# Designing a helical minibinder for a C2 domain

How can a pair of helices grip a surface that mixes oil and charge? This site on a C2 domain-containing protein from Euteleostomi is made of strands and loops where hydrophobic side chains lie among acids, bases and exposed backbone. A binder must cover the nonpolar parts without stranding polar groups away from water.

Target sequence: MLQGSPAAGRIQDQRTEDGDSSASTNSLGSGNADFPPGDPGIYQLDVTLRRGQNLAARDRGGTSDPYVKFKLGGKEVFRSKTIHKNLNPVWEEKACILIDNLREPLYIKVFDYDFGLQDDFIGSAFLDLTSLELNRQTDVTLSLKDPHYPDHDLGSIFLSVLLAPGDQREA

Starting binder, 70 residues: DEEDEEEDRYDDKYRQVENLRFQIRRVLEMLKRYRGANEEEIRRLREYLEWLMRRFKELMREVEEEAERD

Every structure and every effect on binding here comes from computational prediction, not measurement. Each mutant is built from, and compared with, the best design so far. Edited positions belong to the binder, and target residues are identified as such.

## E2L/E39W/R44E/R46K

R44, on the second helix, packs against target D167 and forms a salt bridge with it. E2, E39 and R46 make no lasting contact. What happens when all four change?

Result: The mutant is predicted to bind much worse, and no reliable pose emerges. An acid facing target D167 could turn attraction into repulsion, although the other edits may contribute.

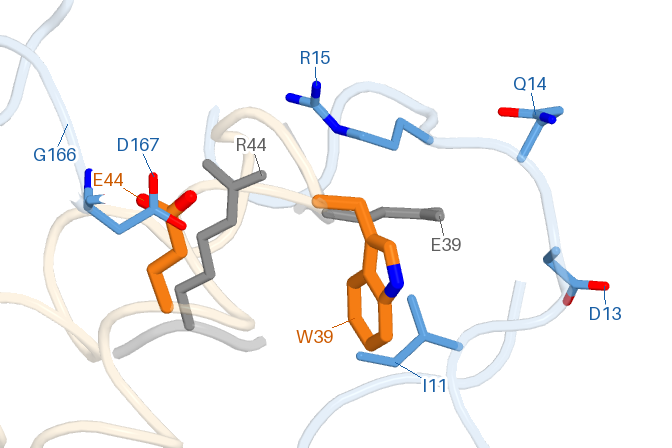
R44E and E39W overlaid on the earlier pose near target D13, R15, G166 and D167, with old side chains gray, new ones orange and target residues blue. Throughout, dashed lines are the polar contacts of just the one model drawn; the text counts only contacts that most of the models share.

## E6F/E7D/Y34V/E41L

On the first helix, Y34 rests on target I42 and E7 grazes target D119. E6 and E41 have no steady partner. How does this more hydrophobic set fare?

Result: Predicted binding is far weaker, again without a dependable pose. Valine may be too short to replace the tyrosine ring, but no edit is isolated.

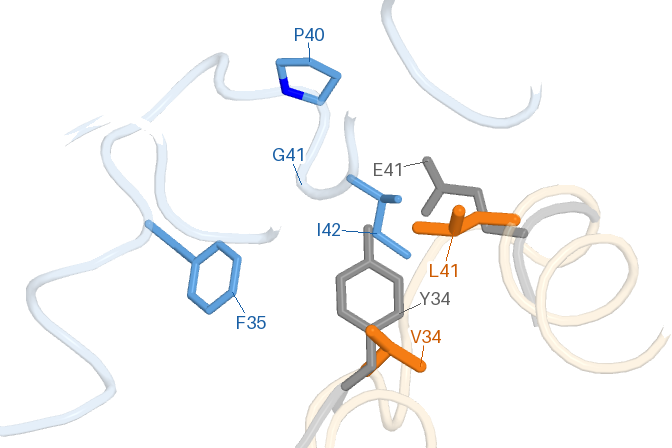
E41L and Y34V overlaid on the earlier pose near target F35, P40, G41 and I42.

## D1P/E7D/D8T/E29A

E29 forms a salt bridge with target K75. D8 brushes target Y67, R79 and D119, E7 brushes target D119, and D1 is free. What does removing three acids and shortening another do?

Result: These edits are expected to reduce affinity greatly. The pose shifts, and none of the four new residues holds a contact. The lost salt bridge is a plausible part of the cost.

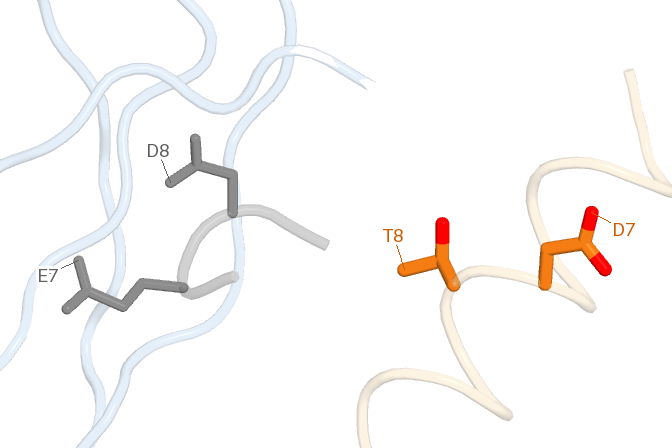
D8T and E7D, with the old binder overlaid on the new pose and no target residue close enough to draw.

## M30L

M30, on the first helix, lies against target L98, I99 and D100. How does a branched side chain compare with flexible methionine?

Result: M30L is predicted to bind better and is carried forward. The binder adopts a different pose, with L30 against target L98 and D100 but no longer I99. In this pose, binder Y34 hydrogen-bonds to target D100 and binder R25 to the backbone of target E76. Leucine's compact shape may favor this seating.

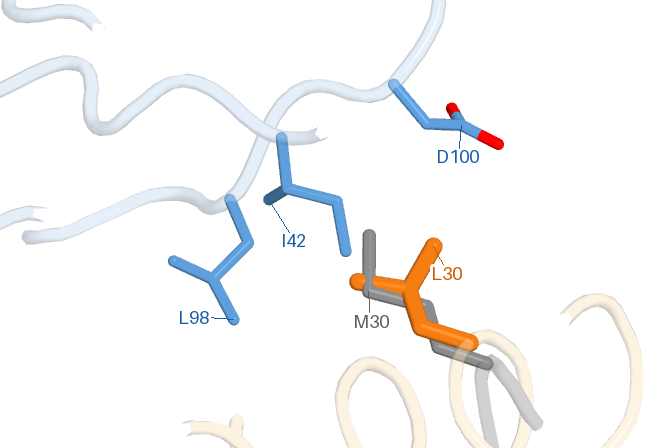
M30L near target I42, L98 and D100, with the old binder overlaid on the new pose.

## N38S

N38, in the loop between the helices, only skims target D39. Does a smaller polar residue matter here?

Result: Predicted binding is weaker. S38 has no steady contact, the pose shifts, and binder Y34 loses its hydrogen bond and packing with target D100. In this setting, the loop may influence how the neighboring helix sits.

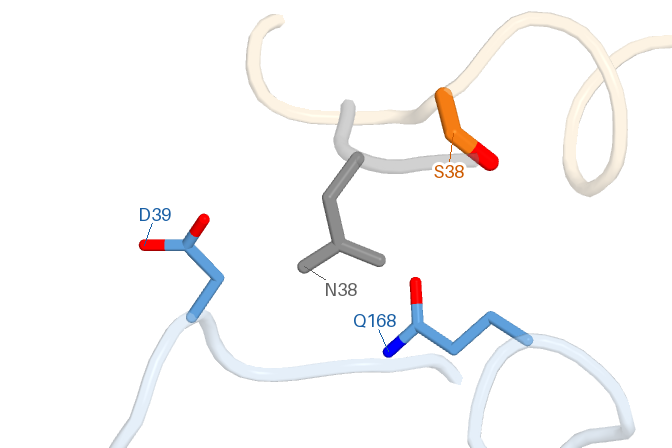
N38S near target D39 and Q168.

## E29H

E29 packs against target K75 and pairs with its charge. What does histidine do in its place?

Result: The edit is predicted to destabilize the complex. H29 merely grazes target D100, and in the shifted pose binder Y34 loses its hydrogen bond to that residue. Histidine, usually neutral, probably cannot replace an acid opposite lysine.

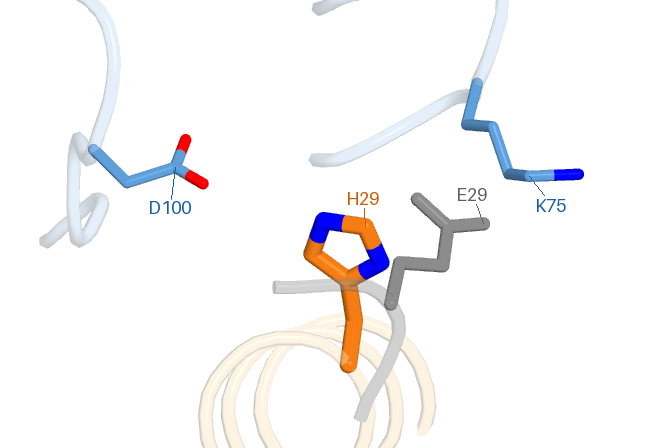
E29H near target K75 and D100.

## R33D

R33, one turn further along, makes a salt bridge with target D100. What follows from reversing its charge?

Result: R33D is expected to reduce affinity. The binder takes another pose, with D33 out of contact. A short acid likely offers neither the reach nor the charge that target D100 favors.

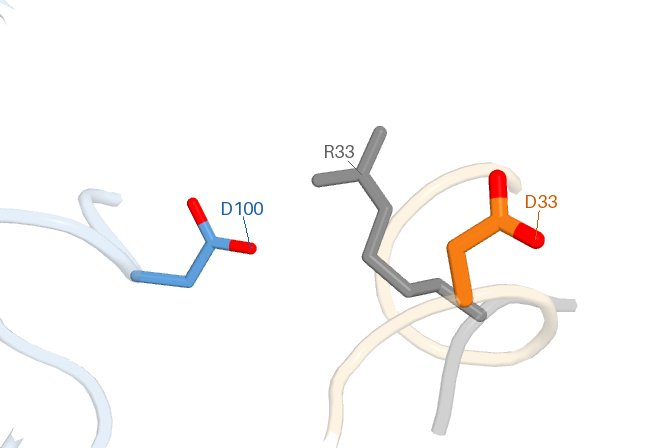
R33D near target D100.

## R15Q

R15, on the first helix, lies along target S80 and K81 and forms a salt bridge with target E93. Can a neutral polar side chain serve?

Result: The mutant is predicted to bind far worse, with no trustworthy pose. Glutamine can donate hydrogen bonds, but it lacks arginine's charged guanidinium group and length, either of which may matter.

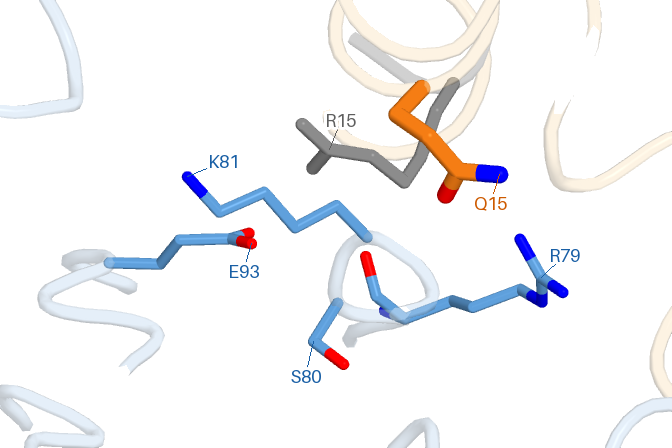
R15Q overlaid on the earlier pose near target R79, S80, K81 and E93.

## E29D/R33G/E41D/E58K

E29 pairs with target K75, and R33 with target D100. E41 lightly touches target G41 and I42, while E58 has no partner. What is the combined effect?

Result: Predicted binding is weaker. D29 keeps its salt bridge and D41 its light contact, but G33 and K58 make none. As the pose shifts, binder Y34 trades its hydrogen bond to target D100 for contacts with target G41 and I42. Losing R33 is a likely cause, consistent with R33D, and glycine may also loosen the helix.

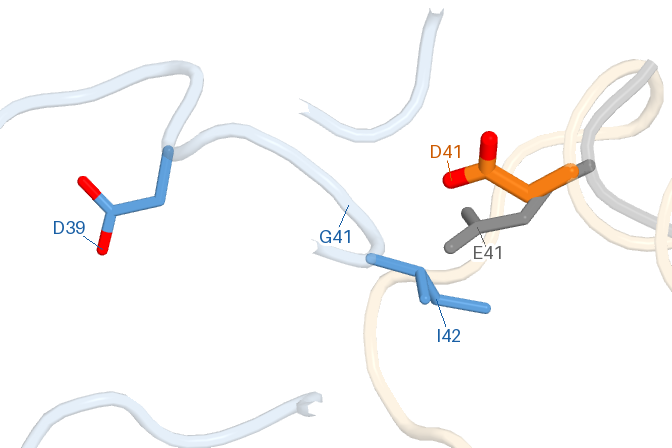
E41D near target D39, G41 and I42.

## R25Y/E41S/W51S/R55T

R25 hydrogen-bonds to the backbone of target E76, and E41 grazes target G41 and I42. W51 and R55, on the second helix, make no steady contact. How do these four replacements compare?

Result: Predicted binding is essentially unchanged, and the edits are not kept. The pose shifts, and none of the new residues engages the target. The R25 hydrogen bond appears dispensable, at least in this combination.

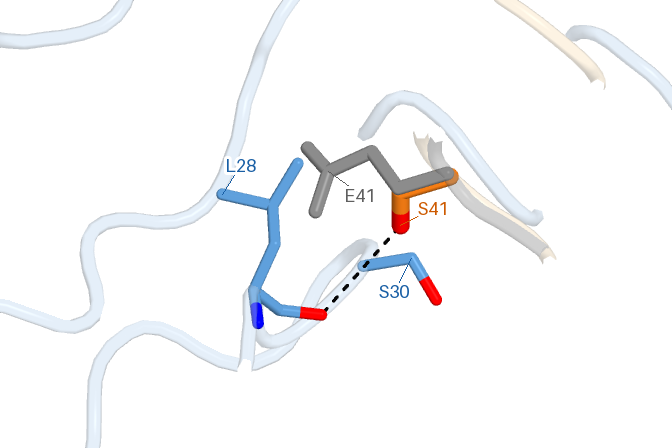
E41S near target L28 and S30, with the old binder overlaid on the new pose.

## R15K

R15 packs along target S80 and K81 and pairs with target E93. What if the positive charge comes from lysine?

Result: R15K is expected to reduce affinity sharply, and no reliable pose is found. Together with R15Q, this suggests that charge alone is insufficient. Arginine's reach and its flat, multiply hydrogen-bonding tip probably matter.

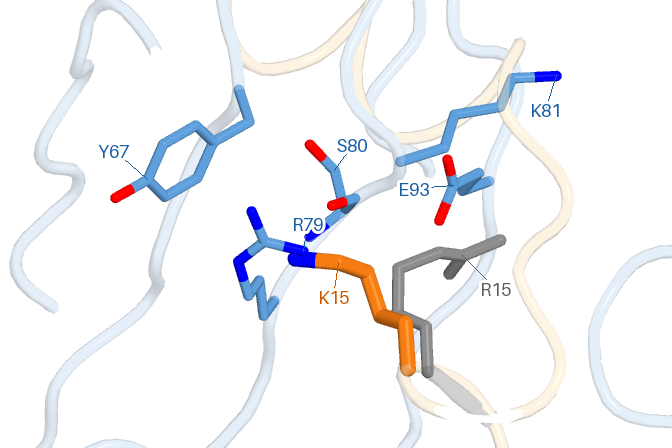
R15K overlaid on the earlier pose near target Y67, R79, S80, K81 and E93.

## D1S/R25E/E29A/Y34A

R25 bonds to the backbone of target E76, E29 pairs with target K75, and Y34 packs against and hydrogen-bonds to target D100. D1 is free. How does the binder respond?

Result: The mutant is predicted to bind worse. It sits in a different pose, with all four positions out of steady contact. Since R25 was replaced earlier without a net penalty, E29A and Y34A are the likelier causes, though neither is tested alone.

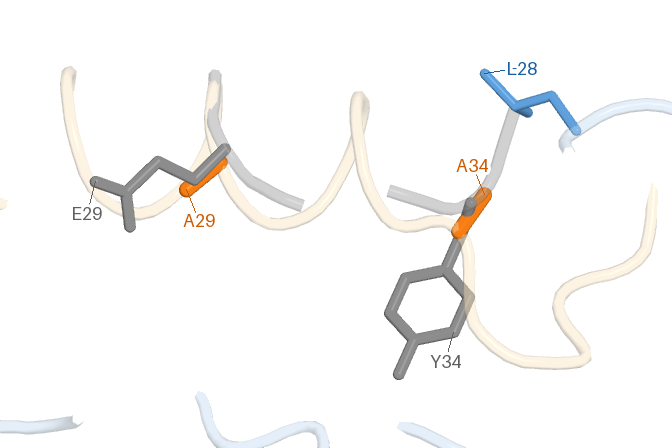
Y34A and E29A near target L28, with the old binder overlaid on the new pose.

## N38S/E41K/R44F/E47R

In the current pose, N38 skims target D39, E41 skims target G41 and I42, and R44 only just reaches target D167. E47 has no partner. What comes of remodelling the loop and the start of the second helix?

Result: The edits are predicted to stabilize the complex, and all four are carried forward. F44 packs against target I42, L98 and G166, and K41 against target G41 and I42. S38 and R47 make no steady contact. The pose shifts, and binder Q23 loses a hydrogen bond to the backbone of target C96.

An aromatic ring covering a hydrophobic patch is a plausible explanation, but no edit can take sole credit. N38S was unfavorable alone, so its cost is either outweighed or dependent on context.

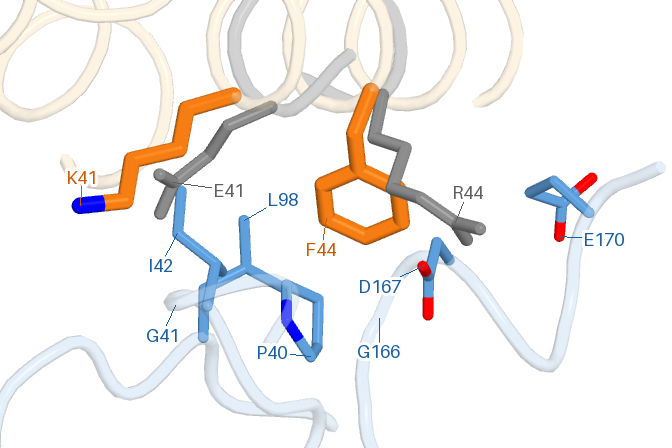
R44F and E41K near target G41, I42, L98, G166 and D167, with the old binder overlaid on the new pose.

## D1E

D1, at the binder's N-terminus, has no lasting target contact. Does a longer acid make a difference?

Result: Predicted affinity stays about the same, and the edit is not kept. E1 is also free, which fits the outcome, although the pose shifts and binder K41 gains contact with target P40.

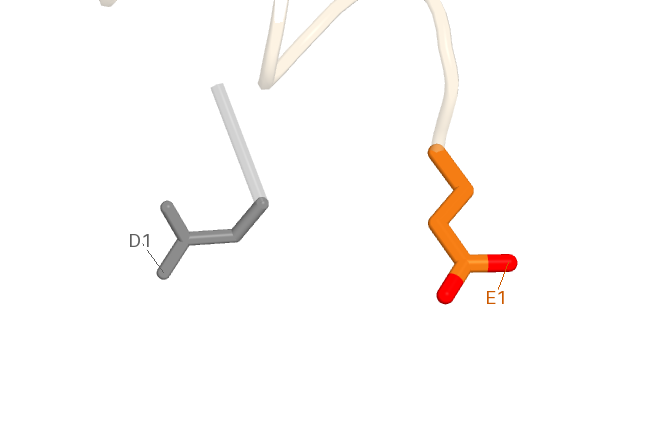
D1E, with the old binder overlaid on the new pose and no target residue close enough to draw.

## L45V

L45, next to F44 on the second helix, lightly touches target L98. What does a shorter hydrophobic residue do?

Result: L45V is predicted to bind worse. V45 grazes target I42, and in the shifted pose binder R26 stops packing on target L98. Binder Q23 gains a hydrogen bond to the backbone of target V77, and binder F44 gains contact with target D167. Valine suits helices less well than leucine and may disturb the fit around target L98.

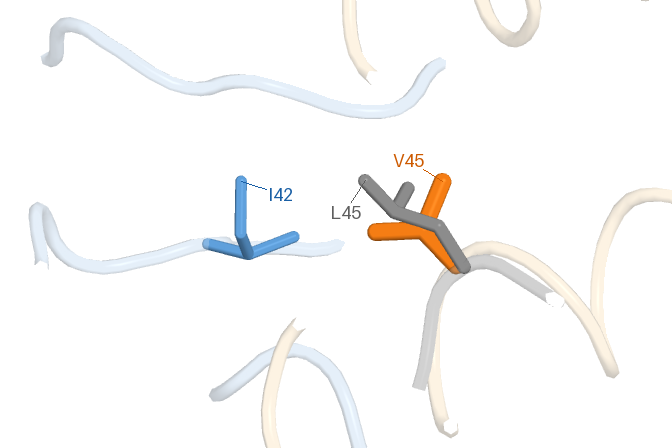
L45V near target I42, with the old binder overlaid on the new pose.

## G36M

G36 lies in the connecting loop, with no steady target contact. What happens when it acquires a side chain?

Result: Predicted binding is much weaker. The pose shifts and M36 finds no partner, so its contacts do not explain the loss. The turn may need a backbone shape that glycine adopts easily.

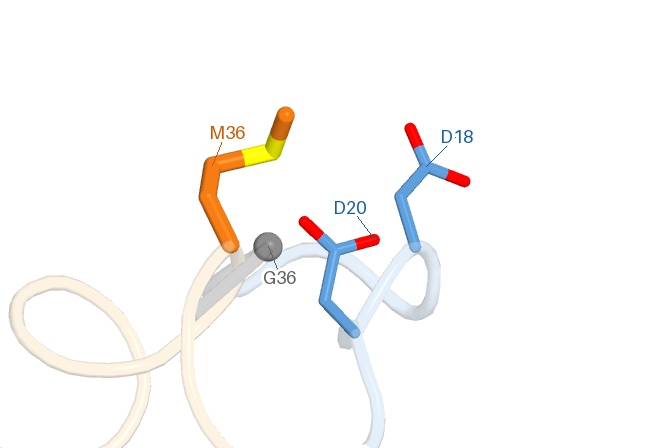
G36M near target D18 and D20, with the old binder overlaid on the new pose.

## The best design and what the target wants

The best design carries M30L/N38S/E41K/R44F/E47R. It is predicted to bind far better than the starting binder, with a confidently modelled interface.

Final sequence: DEEDEEEDRYDDKYRQVENLRFQIRRVLELLKRYRGASEEKIRFLRRYLEWLMRRFKELMREVEEEAERD

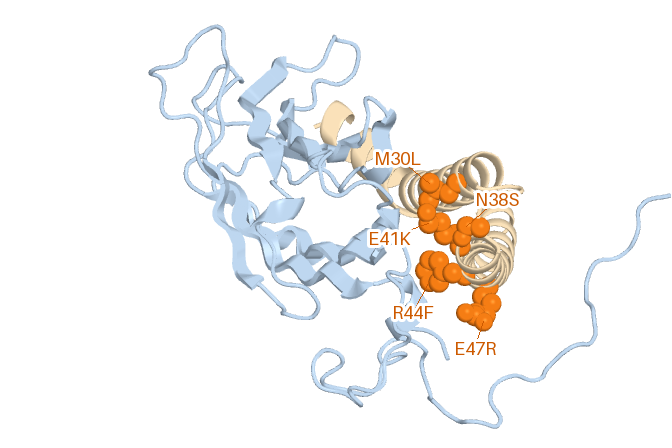
The whole final complex, with the target pale blue, the binder pale orange and side chains that differ from the start as orange spheres.

The predictions favor a hydrophobic cluster around target L98, supplied by binder L30, F44 and Y48, with F44 and K41 also covering target I42. Leucine is preferred to methionine at binder position 30 and to valine at 45.

Along the first helix, they favor arginine specifically at 15 for target E93, an acid at 29 for target K75, and arginine at 33 for target D100. Binder R26 and Y34 also engage target D100. Binder N19 and F22 cover the target stretch from E76 to R79, and binder D8 hydrogen-bonds to target H84. N19, F22, R26 and Y48 are never edited, so their importance is inferred from contacts alone, as is a possible repulsion between binder E40 and target D167.

The changes to avoid, by these predictions, are replacing R15 even with lysine, removing the charges at 29 or 33, and putting a bulky residue in place of G36. Shrinking Y34 or placing an acid at 44 also looks risky, though both appear only alongside other edits.